The target was the YlxP-like protein from Acidobacteriaceae: MPIATLTLELAIEHAQSLKDRRQVVRSLKDKLRHGFNISVAELDEAVVWNRATLGIAAISGSPAYLAGQLREVEEAARRLAAGLGAEIVDSFLESDVVLDALDAEPDAQTE

The starting binder was this nanobody, numbered sequentially along its chain: DVQLQASGGGSVQAGGSLRLSCVASQNVDSFKNMGWYRQVPGSQRERVALIVVGVTLYAGSVEGRFTISRDNAKNSIYLQMNNLKPEDSAVYYCRADLGSDYWGQGTQVTVSS

Backbone model:
Amino acid sequence: MPIATLTLELAIEHAQSLKDRRQVVRSLKDKLRHGFNISVAELDEAVVWNRATLGIAAISGSPAYLAGQLREVEEAARRLAAGLGAEIVDSFLESDVVLDALDAEPDAQTE
Amino acid sequence: DVQLQASGGGSVQAGGSLRLSCVASQNVDSFKNMGWYRQVPGSQRERVALIVVGVTLYAGSVEGRFTISRDNAKNSIYLQMNNLKPEDSAVYYCRADLGSDYWGQGTQVTVSS
Repeated sequence: MPIATLTLELAIEHAQSLKDRRQVVRSLKDKLRHGFNISVAELDEAVVWNRATLGIAAISGSPAYLAGQLREVEEAARRLAAGLGAEIVDSFLESDVVLDALDAEPDAQTE
Repeated sequence: DVQLQASGGGSVQAGGSLRLSCVASQNVDSFKNMGWYRQVPGSQRERVALIVVGVTLYAGSVEGRFTISRDNAKNSIYLQMNNLKPEDSAVYYCRADLGSDYWGQGTQVTVSS
């Protein structure tokens, strides 16, 4: 059963407290959960208020759906973060399946 | 039991416009996201436009020319395609996400030079 994860590193340079950080992180998590069929969790300890690490996981019986969804999630997260005064400074997509099949295989799309 | 009906495809000369429609069998607000994808024979299906909470996303090749919109009263989403180019020729599919992926049947868009 295909499972994929996406790790996002946020910079929240305007934050002046852990409260400011929490508002950004909570808003981004809530918006992503509402817009996609994913799990979202904070992966870091909230000890530095201008950075956060979010973990995203998705599962699907369709590798094509899974790969497409997480790329869309990353793009949406970047735009949502910008609207919150934050920036995605790094991302890492990992999967049990060949996720580049949607982007790299011209005629071999299986789903 | 989600059903999506795409329409509005056709033939047009380069520089022309078309408007695609996708009617859903249930309220479009109930979906997590909806969008338009396209595929040419021999290529993978690609995202053209997506409506998600708080944002719209476009493929770089269509940004500024295509506009996705939603009409809740008609349970529909639309794709307004302006300044069409031959490379926009493809079968266009609408998609909805309600925890699972639901696809409409495609509608052919053909742009001649």

All structures and binding effects here were predicted, so experiments might tell a different story.

Let's begin with L50→T, in the binder's CDR2, where leucine rested against the target's F36 and E72. Predicted binding was reduced, and the starting design remained the template, the best design so far. No reliable pose emerged, but threonine may have been too short and polar to replace leucine.

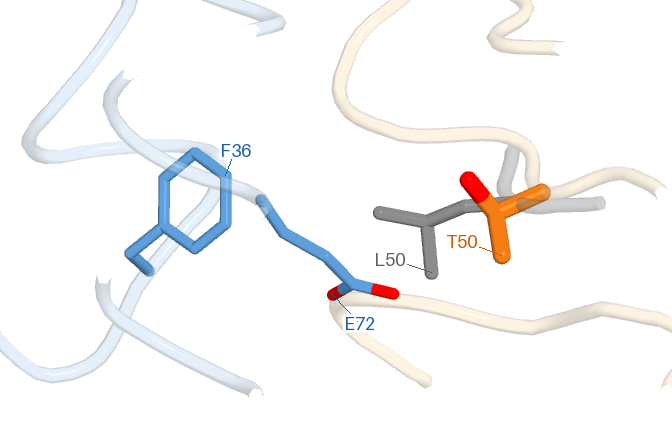
L50→T beside target F36 and E72, with the old side chain gray, the new one orange and target residues blue. Here and below, any dashes link polar atoms that lie close in one sampled model; the text counts only contacts that most of the models share.

The second step combined N33→E + L50→F, changing that same leucine and a CDR1 asparagine that hydrogen-bonded to the backbone of target G35. The predicted effect was negative. With two mutations and no trustworthy structure, the blame could not be assigned.

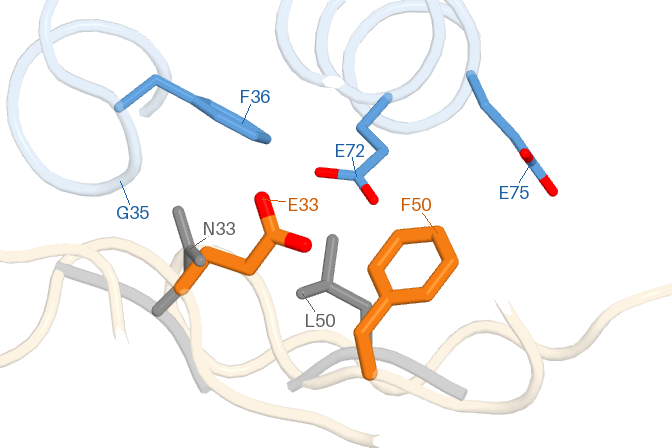
N33→E + L50→F laid onto the template's pose, near target G35, F36, E72 and E75.

Over in CDR3, D101→E lengthened an acidic side chain that lay against target Y65. Predicted binding was greatly improved, and this became the template. Glutamate still touched Y65, while binder V53 gained contact with target L80. Perhaps the extra methylene let the binder settle better, though the contacts hardly explained so large a gain.

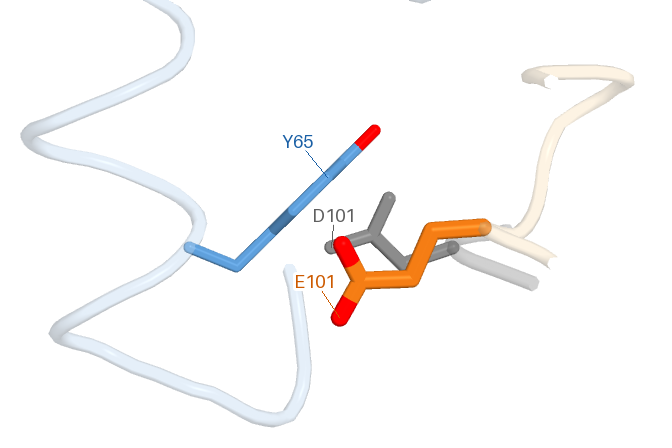
D101→E next to target Y65.

Next came L57→F + G99→L. In CDR2, L57 touched the target's helical E75 and A76; in CDR3, the G99 backbone hydrogen-bonded to target N37. The pair was predicted to be strongly deleterious. The binder could not be placed with confidence, and either larger side chain might have crowded the interface.

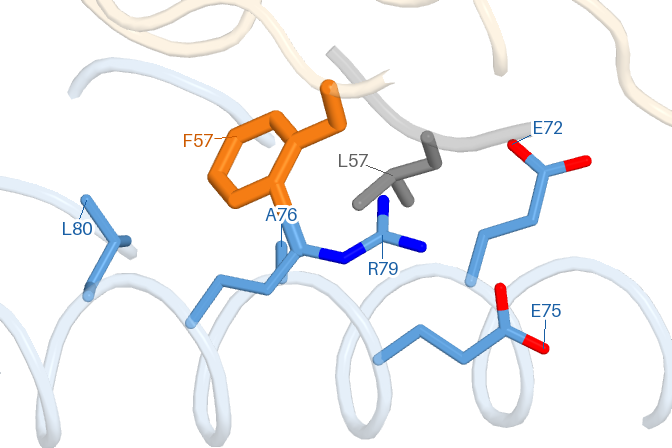
L57→F among target E72, E75, A76, R79 and L80.

With L50→S + G99→V, the mutations fell on the leucine touching target E72 and the glycine bonded to target N37. Predicted binding was much weaker. Serine hydrogen-bonded to E72 and valine kept the backbone bond, but binder K32 lost contact with target F36. A new polar bond apparently could not offset lost leucine packing, a stiffer loop, or both.

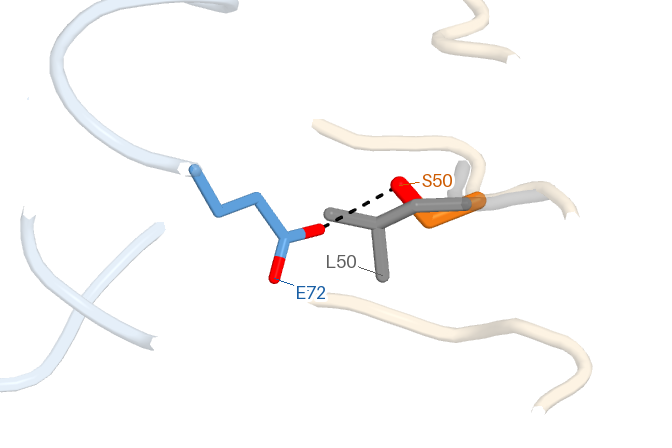
L50→S alongside target E72.

What about E101→A, trimming the glutamate that leaned on target Y65? This was predicted to weaken binding. Alanine only grazed Y65, and binder R95 lost its hydrogen bond to that tyrosine. Binder D97 gained packing there and binder R47 formed a salt bridge to target E72, but these seemingly did not make up for the shorter reach.

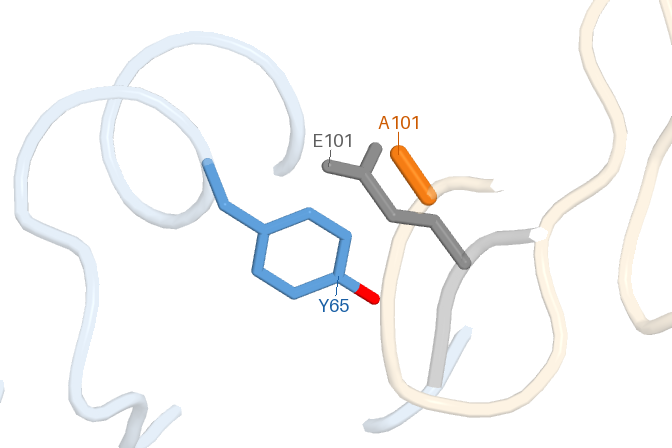
E101→A with target Y65.

L50→R put a positive charge where leucine had touched the target's acidic E72. The predicted effect was strongly negative, and no dependable pose was found. Opposite charges look attractive on paper, but a long, charged side chain probably fitted poorly in a space suited to leucine.

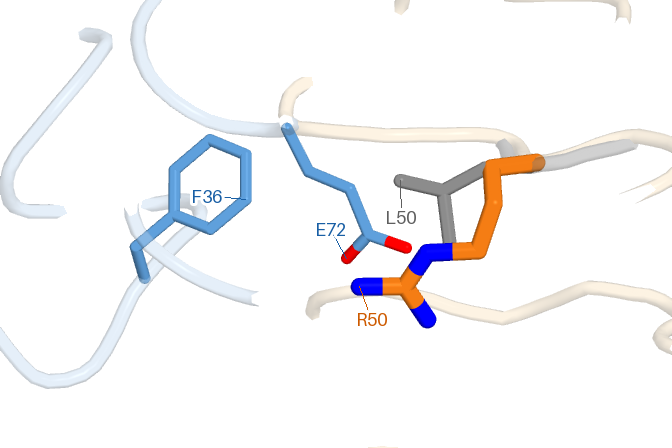
L50→R overlaid on the template's pose, with target F36 and E72.

The following step was V52→P + D97→E. The CDR2 valine sat against target G35 and F36, and the CDR3 aspartate hydrogen-bonded to target Y65. Predicted binding was sharply reduced, leaving the pose uncertain. Proline may have distorted the backbone, or glutamate may have overshot its partner.

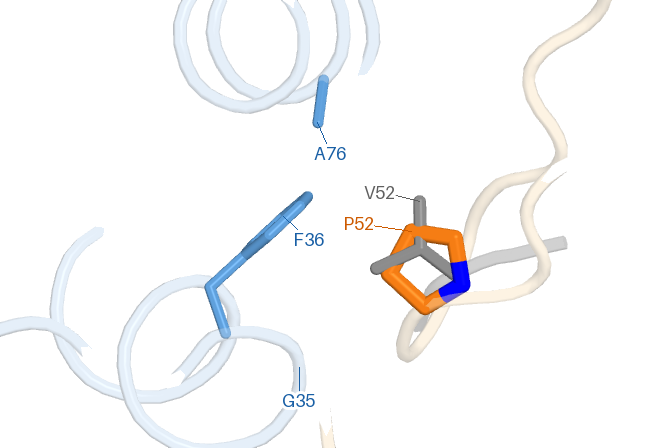
V52→P near target G35, F36 and A76.

Turning to CDR1, K32→W replaced a lysine that hydrogen-bonded to the backbone of target R33 and lay along G35, F36 and N37. It was predicted to be highly deleterious. Tryptophan kept the packing but lost the bond. Despite a new salt bridge from binder R47 to target E72, links to target Y65, R79 and L80 disappeared, suggesting that the bulky ring disturbed the wider fit.

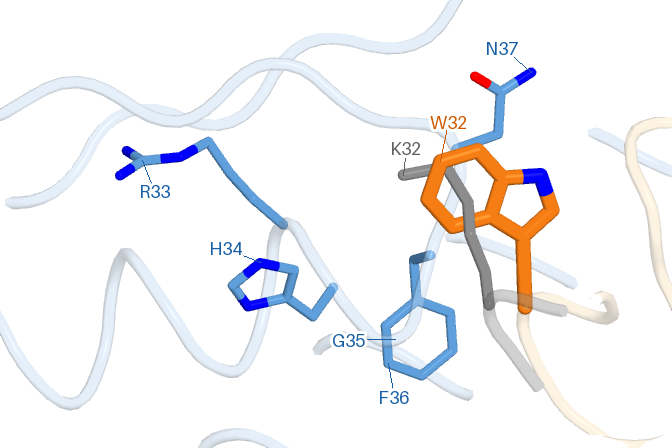
K32→W against the target stretch from R33 to N37.

S100→G removed a CDR3 side chain with no lasting target contact. Predicted binding was essentially unchanged, so the template kept serine. Glycine just brushed target N37, consistent with a position that contributed little.

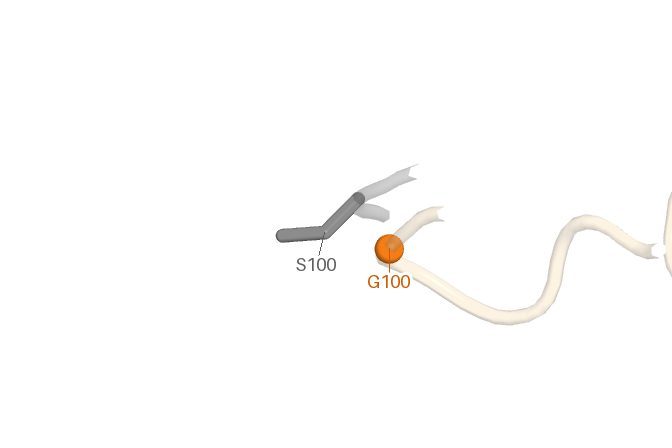
S100→G, with no target residue near enough to draw.

Then D97→I exchanged the aspartate bonded to target Y65 for a branched hydrocarbon. Predicted binding was far weaker. Isoleucine found no stable partner, and binder K32 traded its contacts with target R33, G35 and F36 for H34. Binder R95 gained a salt bridge to target E72, but the losses apparently outweighed it.

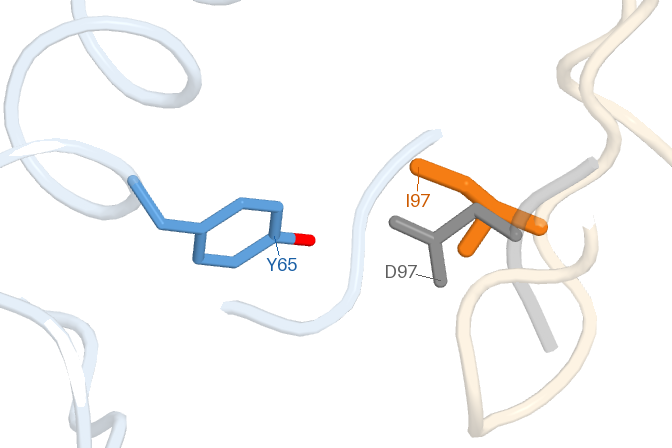
D97→I beside target Y65.

K32→N shortened the lysine that reached the target's R33 backbone and spanned G35 to N37. Here the predicted effect was negative. Asparagine touched only target H34, bonding to its backbone, so it probably covered too little of this surface.

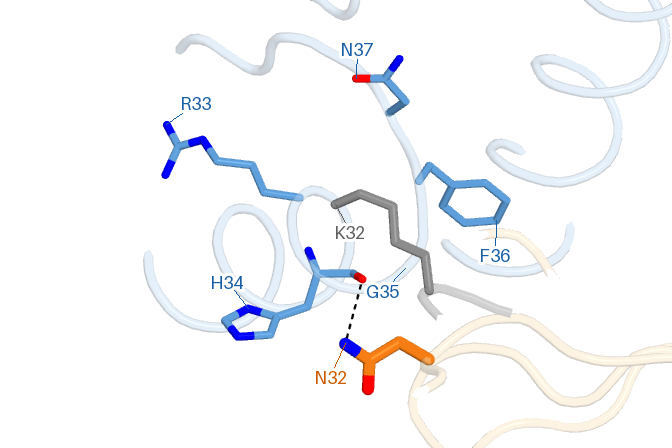
K32→N with target R33, H34, G35, F36 and N37.

Now consider D97→N + E101→Y, which neutralized two CDR3 acids, one bonded to target Y65 and the other resting on it. The pair was predicted to strengthen binding and became the template. Y101 hydrogen-bonded to target Q69, N97 skimmed target N37, and binder R95 swapped its Y65 bond for a salt bridge with target E72. Less negative charge near that glutamate may have helped, as may tyrosine's reach, but neither mutation was tested alone.

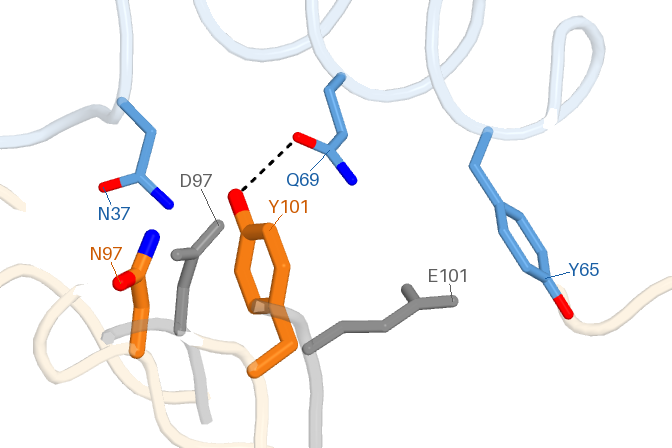
D97→N + E101→Y with target N37, Y65 and Q69.

On that template, L57→I + N97→V altered a leucine contacting target E72, E75 and A76 and an asparagine at the edge of target N37. Predicted binding was greatly reduced. Isoleucine kept only E75 and A76, valine still hardly met N37, and binder V53 lost target H34. Branching close to the backbone may have been awkward at either site.

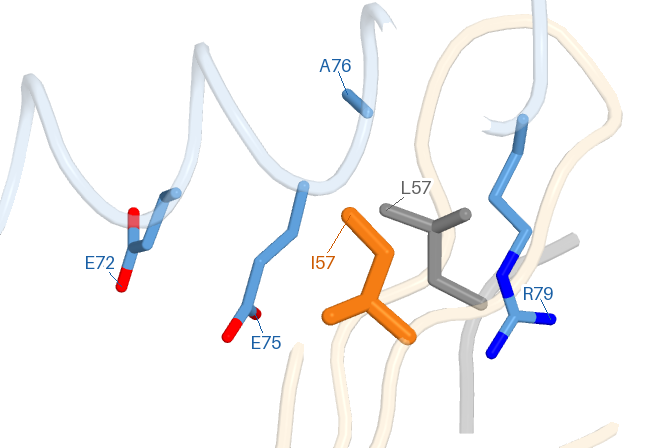
L57→I facing target E72, E75, A76 and R79.

K32→N then returned, with the lysine now bonding to the backbones of target R33 and H34 and touching G35. Again, predicted binding was weaker. Asparagine met target F36 in a shifted pose. Binder N97 gained bonds to target Y65 and Q69, but binder V53, G99 and Y101 lost their links to L80, N37 and Q69, respectively. Lysine thus seemed to help hold the binder's orientation.

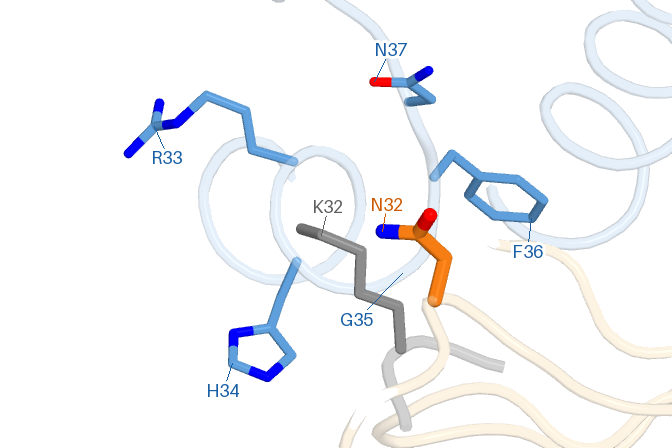
K32→N near target residues R33 through N37.

In L57→N + N97→R, the leucine on the target's E72, E75 and A76 became polar, and the asparagine grazing target N37 became long and charged. This was predicted to weaken binding severely. Without a credible pose, lost nonpolar packing and crowding by arginine both remained possible explanations.

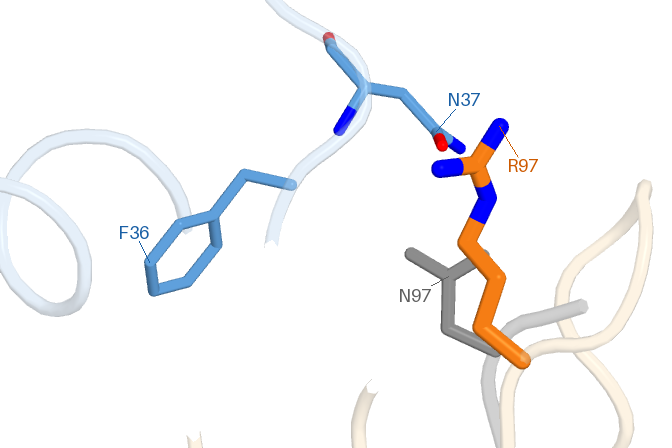
N97→R superimposed on the template's pose, beside target F36 and N37.

V53→W enlarged a CDR2 valine nestled against target K31, H34 and L80. The predicted effect was very negative. The binder's placement was unresolved, but those three neighbours probably left too little room for tryptophan.

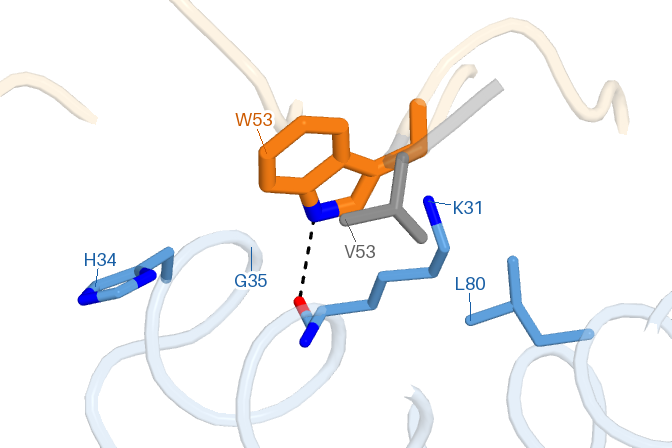
V53→W amid target K31, H34, G35 and L80.

V28→I + V53→A shrank that same valine and enlarged a CDR1 residue with no persistent target contact. The combination was predicted to be beneficial and became the template. Alanine retained target K31 and L80, I28 stayed off the interface, and binder L57 gained contact with target R79. A smaller residue at 53 may have allowed closer seating, although I28 could have contributed by shaping its loop.

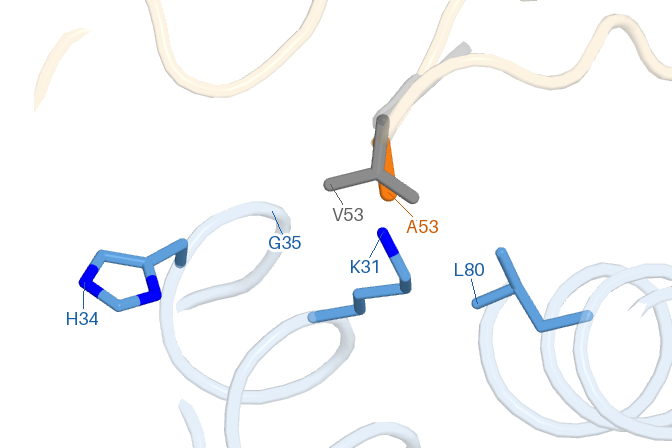
V53→A amid target K31, H34, G35 and L80.

L50→Y placed an aromatic ring where leucine met target E72. Predicted binding was much weaker. Tyrosine touched E72 and bonded to its backbone, but the pose moved. Binder K32 picked up target N37, binder Y101 switched from target Q69 to E72, and binder E63 lost its salt bridge to target R79. Accommodating the ring apparently cost more than the new contacts returned.

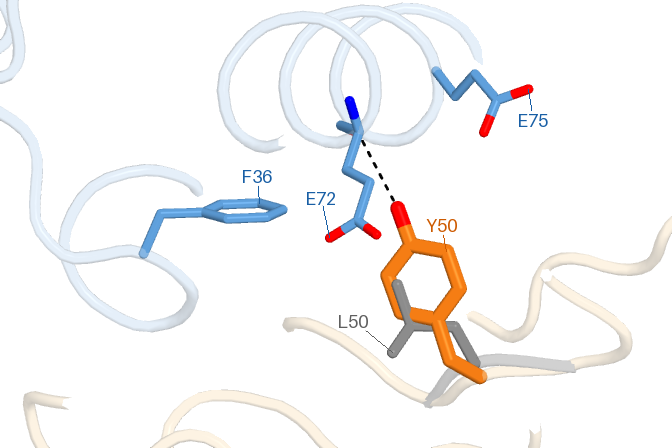
L50→Y with target F36, E72 and E75, the old binder laid onto the new pose.

So the best design overall carried V28→I + V53→A + D97→N + D101→Y. Its predicted binding was far stronger than the starting design's, with moderate confidence in the modelled interface.

Here was its sequence: DVQLQASGGGSVQAGGSLRLSCVASQNIDSFKNMGWYRQVPGSQRERVALIVAGVTLYAGSVEGRFTISRDNAKNSIYLQMNNLKPEDSAVYYCRANLGSYYWGQGTQVTVSS

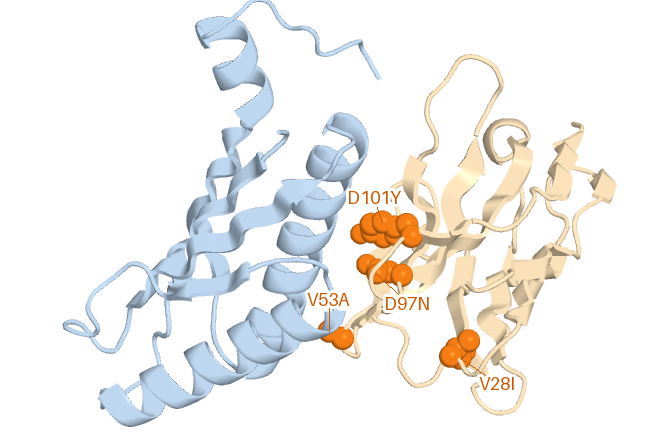
The whole final complex, with the target pale blue, the binder pale orange and side chains changed from the start as orange spheres.

What, then, did this target want? The predictions favored compact nonpolar side chains in CDR2: L50 against target E72, V52 on G35 and F36, a small residue at 53 by K31 and L80, and V55 and L57 along the helix from E75 to L80.

Around that patch they favored polar partners. In CDR1, a long lysine at 32 and the hydrogen-bonding N33 met target G35. Binder Y37 and R95 engaged target E72, while framework R47 and E63 formed salt bridges with target E75 and R79. In CDR3, the G99 backbone held target N37, and tyrosine at 101, introduced with asparagine at 97, reached target Q69.

The predictions argued against replacing L50, putting tryptophan at 32 or 53, shortening 32 or 101, or placing a branched hydrocarbon at 97. Above all, they did not reward a new hydrogen bond or salt bridge that came at the expense of the overall fit.